# Nanobody design against a DUF1651 protein

The target is a DUF1651 domain-containing protein from Synechococcales.

Target sequence: MTQMLDTLWLLRTGADGGTEYVCFRGSADPIEMIEAYHLPPQMPLLKKRRWLNQSEAISCRRRLESSEGFRHGTPLF

Starting nanobody, numbered sequentially along the chain: QLQLVESGGGLVQAGGSMRLSCAASRNDDFFWMGWHRQAPGKQRELVAKIIFDDTDYADSVKGRFTISRDNTKNTVYLQMNSLKVEDTAVYYCAAFSLEDAEFYWGQGTQVTVSS

A model of the two together, with the target as the first chain:
Amino acid sequence: MTQMLDTLWLLRTGADGGTEYVCFRGSADPIEMIEAYHLPPQMPLLKKRRWLNQSEAISCRRRLESSEGFRHGTPLF
Amino acid sequence: QLQLVESGGGLVQAGGSMRLSCAASRNDDFFWMGWHRQAPGKQRELVAKIIFDDTDYADSVKGRFTISRDNTKNTVYLQMNSLKVEDTAVYYCAAFSLEDAEFYWGQGTQVTVSS
Repeated sequence: MTQMLDTLWLLRTGADGGTEYVCFRGSADPIEMIEAYHLPPQMPLLKKRRWLNQSEAISCRRRLESSEGFRHGTPLF
Repeated sequence: QLQLVESGGGLVQAGGSMRLSCAASRNDDFFWMGWHRQAPGKQRELVAKIIFDDTDYADSVKGRFTISRDNTKNTVYLQMNSLKVEDTAVYYCAAFSLEDAEFYWGQGTQVTVSS
């Protein structure tokens, strides 16, 4: 069953102590995927912005959570 | 060049209300919009933010301040009610443009709350 996504934030601690973000935005095709990095006290930097179909978004989310150590959270910025 | 222009600041008595506006000069896709403030001798602090459809507030303003936006006018608002002397600060609008992949700041607007 395909999961419908509104806005989902995934977070991971970066090697230099900042926070890596991946955000999925949207409930249907296309789903926007935003990668960002935040090292306080600086404002966040956008690393990448892509548009995915639902199948791609679900696969990417699963990989990030299961293989790359991302977890659910909310932006600290 | 994207510009953020704040308006609505000024002098108000404690207990009063004031509405700040911040108009963007382009109709960009803004994933983050919000307000910071800086009181004299203090560090700049987040007051309220909108990330996509989610709002959040500093504890000191919850229940008194409301952030909203009008996408048809590229404008974000801060409605400030039950104002306290402690709310005196320069208020800065900020927005993250997805088109430019950058944060932009307004010039700031002074809010002075007198007792």

Every structure here, and every gain, loss or lack of change, is computed rather than measured.

## Step 1: I51F and F52E

With I51F and F52E in CDR2, predicted affinity is lower than for the starting design, which is the parent sequence until a variant beats it. Position 51 gains an aromatic ring, while 52 trades one for a negative charge. Neither design is placed reliably on the target, so contacts cannot explain the drop.

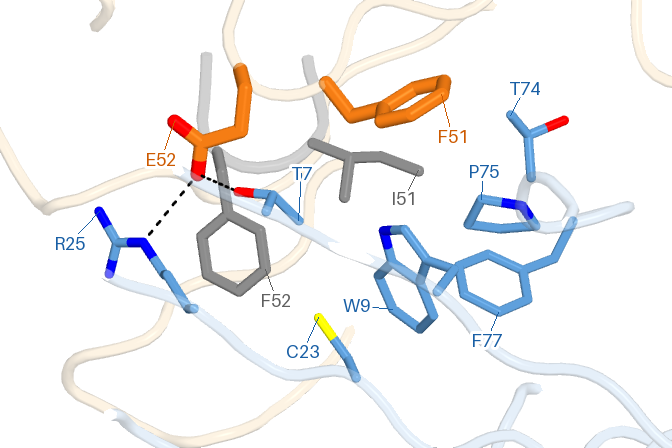
I51F and F52E, old side chains in gray and new in orange, with target residues including Trp9, Arg25 and Phe77 in blue. In every panel, a dashed line is a polar contact in that particular model; the text counts only contacts that most of the models share.

## Step 2: F31L and F52L

F31L in CDR1 and F52L in CDR2 are together predicted to be harmless. Both sites lose a ring but stay hydrophobic. The binding mode remains uncertain, and the parent sequence is kept.

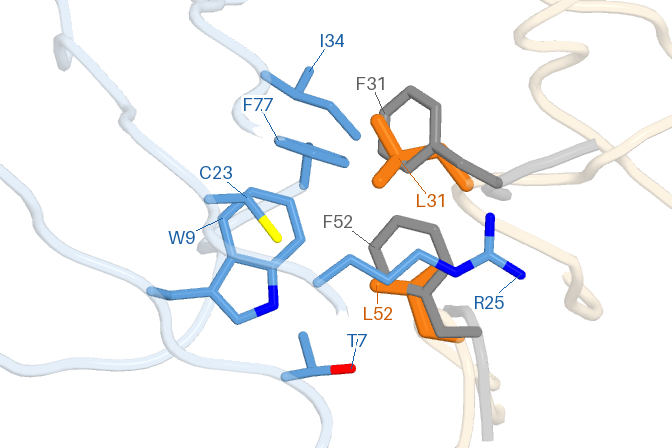
F31L and F52L with target Trp9, Ile34 and Phe77.

## Step 3: W32F and L98V

W32F in CDR1 and L98V in CDR3 give a poorer predicted binder and are dropped. Both shrink hydrophobic side chains, but there is no dependable complex to interpret.

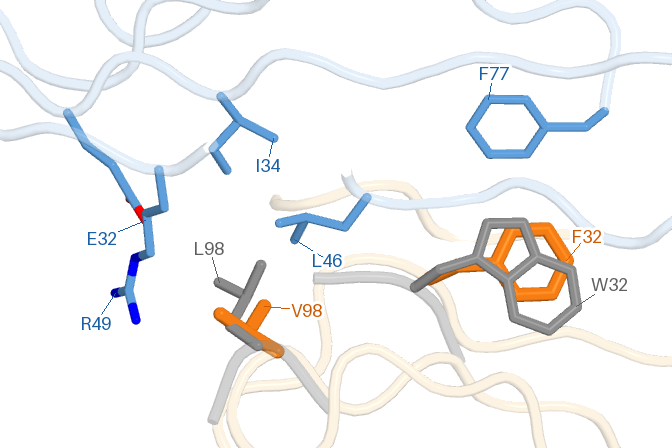
W32F and L98V with target Ile34, Leu46 and Phe77.

## Step 4: I51Y and F52T

The CDR2 pair I51Y and F52T is predicted to be harmful and is discarded. Each adds a hydroxyl to a nonpolar site, though the unresolved placement leaves the cause open.

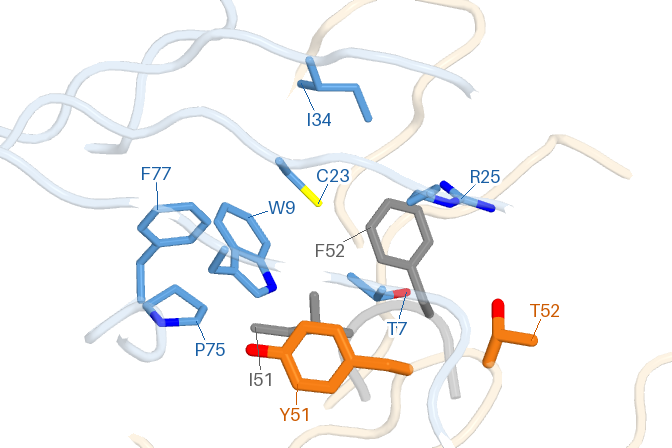
I51Y and F52T with target Trp9, Arg25 and Pro75.

## Step 5: W32F and I51V

W32F and I51V leave predicted affinity about the same. Trimming these CDR1 and CDR2 side chains does not settle the nanobody on the target, and neither mutation is kept.

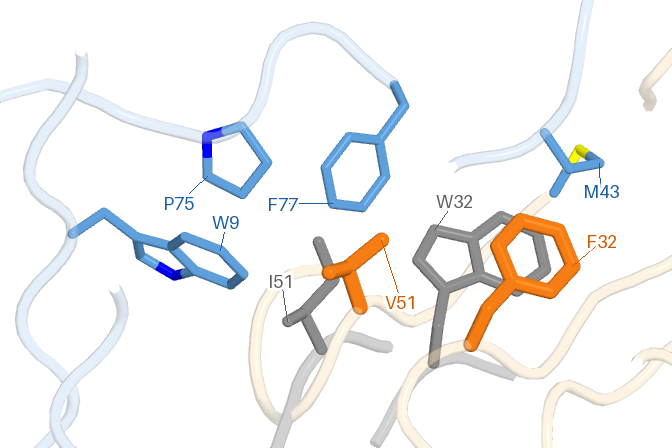
W32F and I51V with target Trp9, Met43 and Phe77.

## Step 6: K49M and F103W

With K49M in CDR2 and F103W in CDR3, the nanobody is about as likely to bind, by the model. It does adopt a defined position: Trp103 rests against target Met43 and Pro44 and hydrogen-bonds to the Pro44 backbone, while the binder's Met49 only grazes target Pro75 and Phe77. These contacts bring no clear gain, so the parent sequence stands.

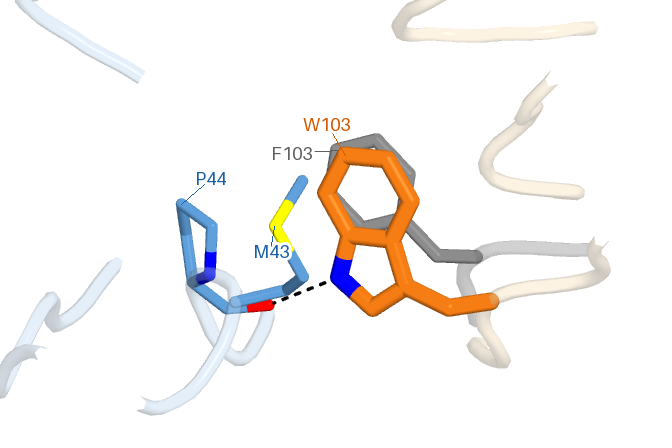
F103W with target Met43 and Pro44.

## Step 7: F52E and F103V

Predicted affinity is lower with F52E and F103V, which are not kept. CDR2 and CDR3 each lose an aromatic ring, but no trustworthy contacts show which loss matters.

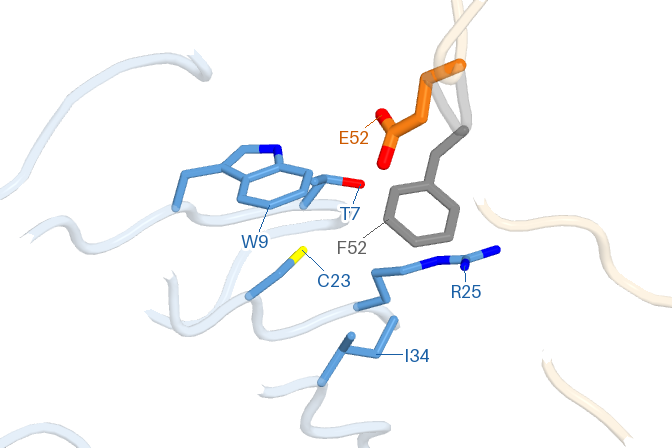
F52E with target Trp9, Arg25 and Ile34.

## Step 8: W32V and L98Q

W32V and L98Q make binding less likely, by the model, and are set aside. CDR1 loses a large ring and CDR3 gains a polar amide. Reduced hydrophobic surface may be responsible, although the complex is too uncertain to confirm this.

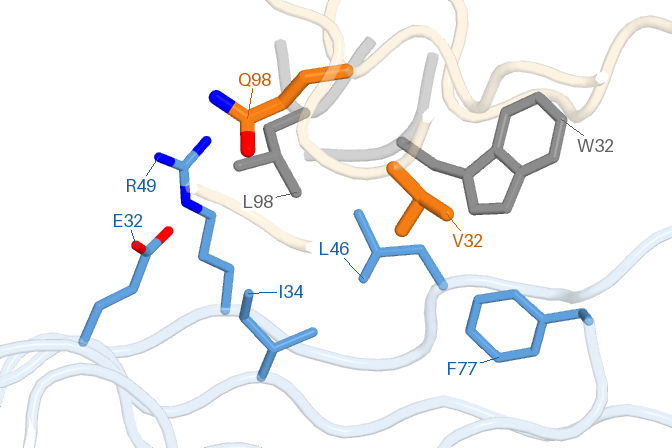
W32V and L98Q with target Ile34, Arg49 and Phe77.

## Step 9: I51V and F52L

Combining I51V with F52L yields a poorer predicted binder, so the parent sequence stays. Both CDR2 side chains become smaller while remaining nonpolar. Again, no reliable interface explains the result.

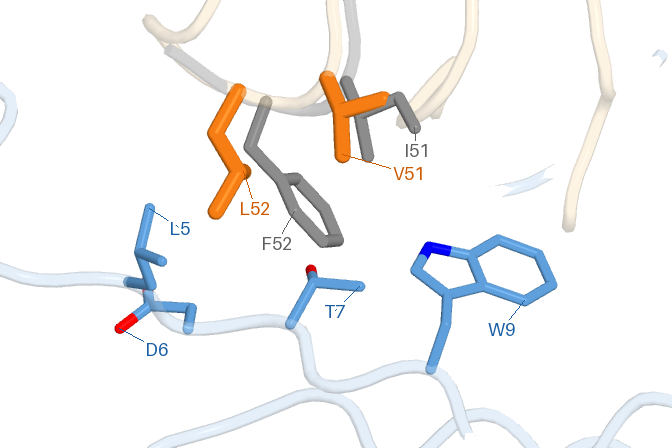
I51V and F52L with target Leu5, Asp6, Thr7 and Trp9, the old binder overlaid on the new pose.

## Step 10: F52W and F103V

F52W and F103V are jointly predicted to be harmful and are dropped. The CDR2 ring grows and the CDR3 ring disappears, with the placement still unclear. F103V also features in step 7, but neither step isolates it.

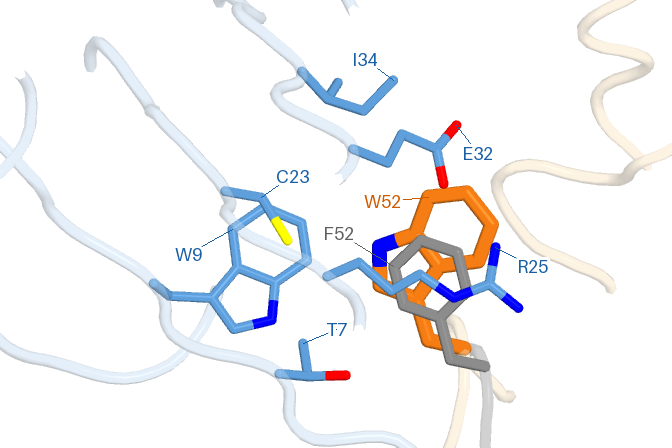
F52W with target Trp9, Arg25 and Ile34.

## Step 11: D29E and F103L

D29E in CDR1 and F103L in CDR3 have little effect on predicted affinity. In a now well-defined complex, the binder's Glu29 forms salt bridges with target Arg25 and Arg49, although it also lies near the like-charged target Glu32. The binder's Leu103 leans on target Met43. The contacts do not explain the lack of gain, and the parent sequence is unchanged.

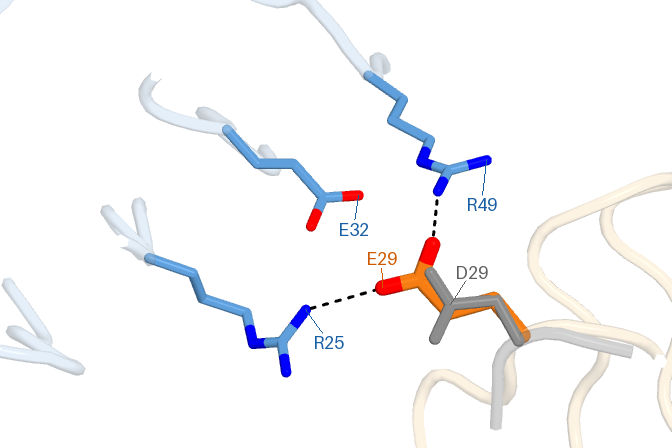
D29E with target Arg25, Glu32 and Arg49.

## Step 12: D29E and F31L

D29E and F31L, both in CDR1, produce a far better predicted binder. Where the parent sequence has no settled position, this variant bridges Glu29 to target Arg25 and Arg49, still near target Glu32, and nestles Leu31 against target Trp9 and Phe77.

Glutamate's extra methylene may help it reach the arginines, and leucine may fit well against the aromatic patch. Each mutation gives no gain with a different partner (steps 2 and 11), so neither earns the credit alone. This variant becomes the parent sequence.

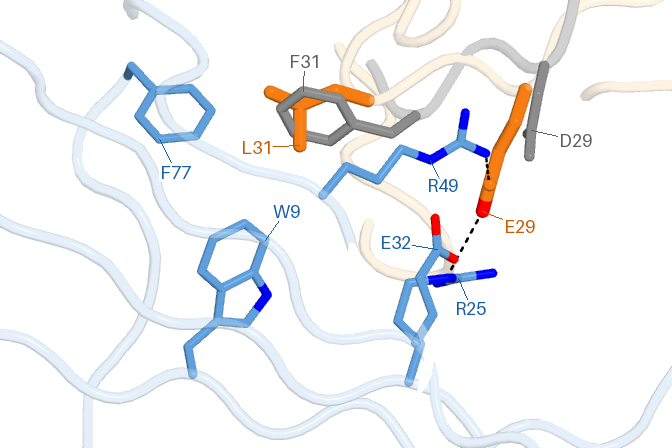
D29E and F31L with target Trp9, Arg25, Arg49 and Phe77.

## Step 13: I51L and D53G

Predicted affinity is far lower with I51L and D53G in CDR2. In the parent sequence, Ile51 lies against target Trp9, Pro75 and Phe77, while Asp53 hydrogen-bonds to target Thr7 and pairs with target Arg25. The variant loses its defined placement and is discarded. Glycine cannot make those side-chain bonds, and leucine's different branching may also disturb the fit.

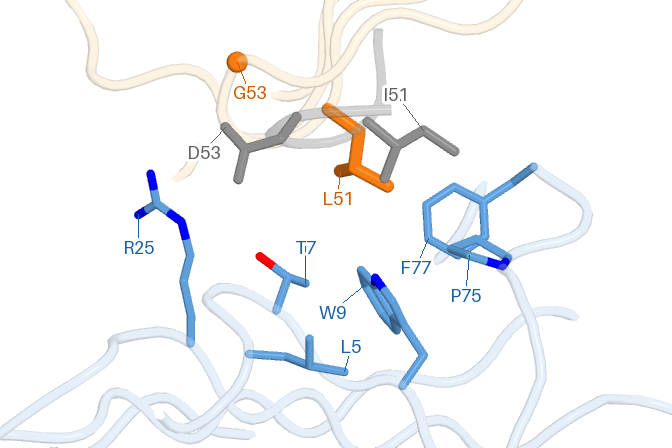
I51L and D53G with target Thr7, Trp9, Arg25 and Phe77.

## Step 14: E29I and F96M

The modelled interface deteriorates sharply with E29I in CDR1 and F96M in CDR3. Ile29 gives up both salt bridges and merely brushes target Arg49. Met96 keeps the contact of Phe96 with target Leu46 and adds target Pro44 and Leu45.

Elsewhere on the binder, Lys49 gains a hydrogen bond to the backbone of target Pro75, but Phe52 leaves target Cys23 and Glu99 loses its salt bridge to target Arg49. Lost charge pairing plausibly outweighs the added contacts. Neither mutation is kept.

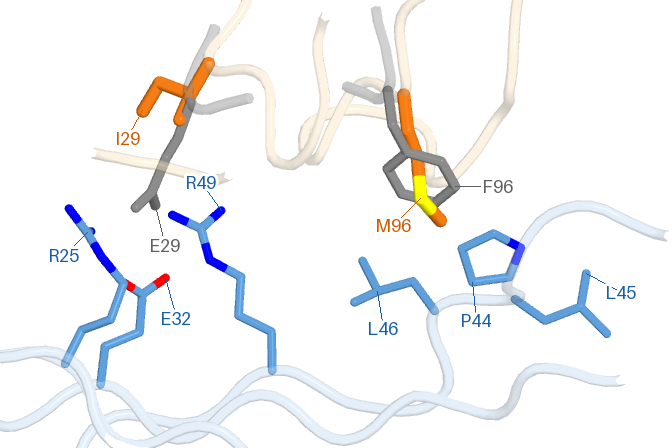
E29I and F96M with target Arg25, Pro44, Leu46 and Arg49.

## Step 15: F52L and D53E

F52L and D53E in CDR2 make binding far less likely, by the model. In the parent sequence, which is retained, Phe52 covers target Trp9, Cys23, Arg25 and Ile34, and Asp53 engages target Thr7 and Arg25. The variant cannot be placed with confidence. Leucine may cover this strand surface less well, or the longer acid may misalign the polar bonds.

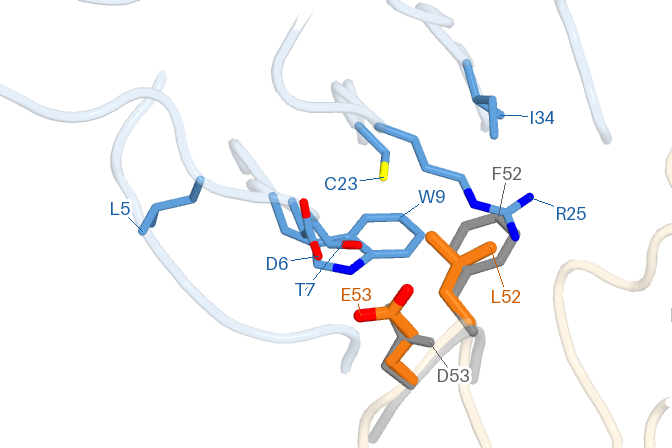
F52L and D53E with target Thr7, Trp9, Cys23 and Arg25.

## Step 16: I51Y and E99L

I51Y in CDR2 and E99L in CDR3 are together predicted to be very harmful and are rejected. They replace Ile51, which touches target Trp9, Pro75 and Phe77, and Glu99, which pairs with target Arg49. No convincing binding mode remains. Tyrosine may be too bulky, and leucine cannot form a salt bridge, but the two effects are not separated.

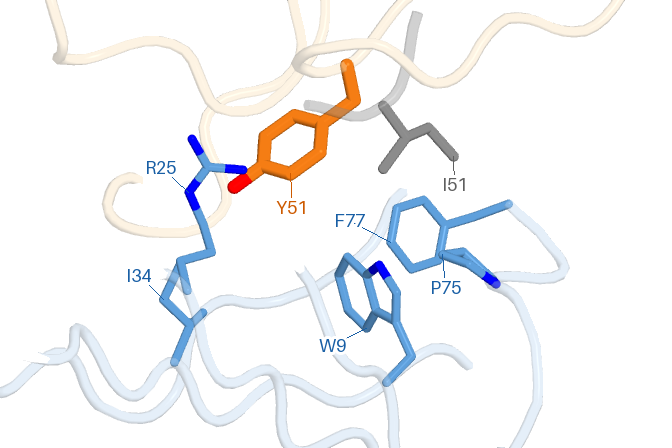
I51Y with target Trp9, Pro75 and Phe77, the variant overlaid on the earlier design's pose.

## Step 17: W32Y and F96L

With W32Y in CDR1 and F96L in CDR3, the modelled interface improves. Tyr32 keeps the contact of Trp32 with target Phe77 and adds target Met43, while Leu96, like Phe96, sits on target Leu46. The binder's framework residues His36 and Trp105 also reach Met43.

In exchange, the binder's Glu29 loses target Arg25 and its Leu31 loses target Trp9. The smaller side chains may let the nanobody close around Met43. Both mutations join the parent sequence.

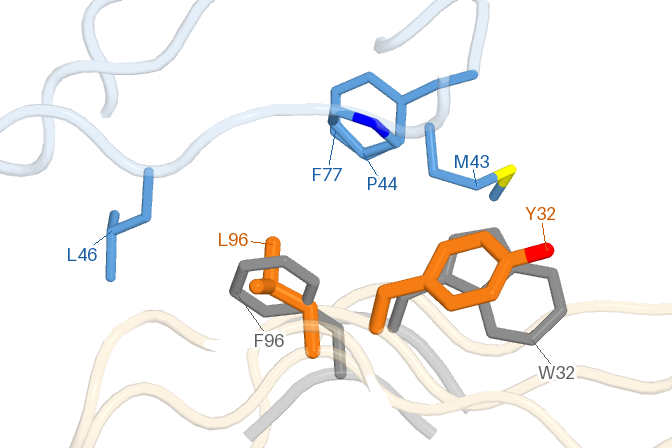
W32Y and F96L with target Met43, Leu46 and Phe77.

## Step 18: A101L and F103L

Predicted affinity is higher with A101L and F103L in CDR3. Ala101 touches only target Leu46, whereas the longer Leu101 also reaches target Lys48. Leu103 keeps target Met43 but gives up the contact of Phe103 with target Pro44.

On the binder, Glu29 regains its salt bridge to target Arg25, Leu31 picks up target Trp9 and Leu46, and Leu98 loses touch with Leu46. Broader packing and the restored charge pair may explain the gain. Both mutations are carried forward.

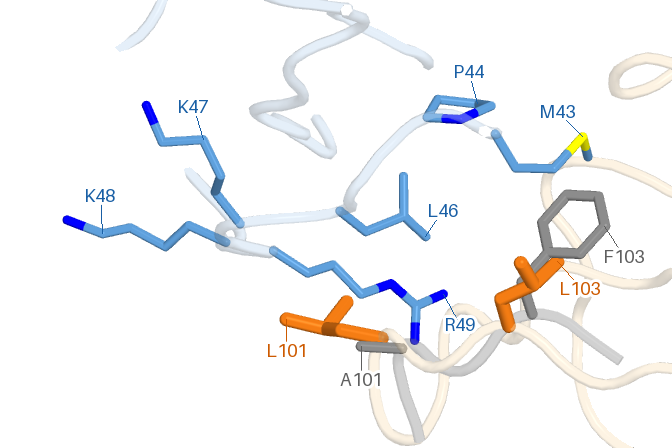
A101L and F103L with target Met43, Pro44, Leu46 and Lys48.

## The final design and what the predictions favor

The best design comes from step 18 and carries D29E, F31L, W32Y, F96L, A101L and F103L. It is a far better predicted binder than the start, with a confidently modelled interface.

Final sequence: QLQLVESGGGLVQAGGSMRLSCAASRNDEFLYMGWHRQAPGKQRELVAKIIFDDTDYADSVKGRFTISRDNTKNTVYLQMNSLKVEDTAVYYCAALSLEDLELYWGQGTQVTVSS

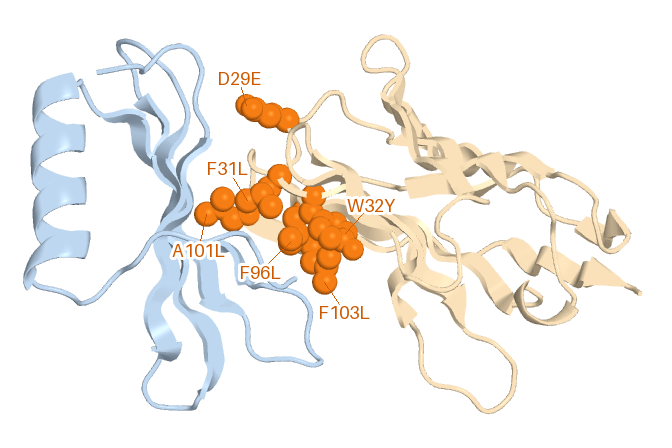
The final complex, target in pale blue and binder in pale orange, with side chains that differ from the start as orange spheres.

The predictions favor acidic side chains facing the target's arginines: Glu29 for Arg25 and Arg49, and Glu99 for Arg49. Most of the remaining interface is hydrophobic. The binder's Leu31, Ile51 and Phe52 cover the surface formed by target Trp9, Ile34, Pro75 and Phe77, and its Lys49 hydrogen-bonds to the Phe77 backbone.

In CDR3, the favored design uses leucines: 96 and 101 meet target Leu46, and 98 meets target Ile34 and Arg49. The binder's Leu103 joins its Tyr32, His36 and Trp105 around target Met43.

The predictions argue against removing the acids at binder positions 29, 53 and 99, and against disturbing Ile51, Phe52 or Asp53, where no variant improves on its parent sequence, even with conservative changes. Because every step pairs two mutations, these preferences are inferences from combinations.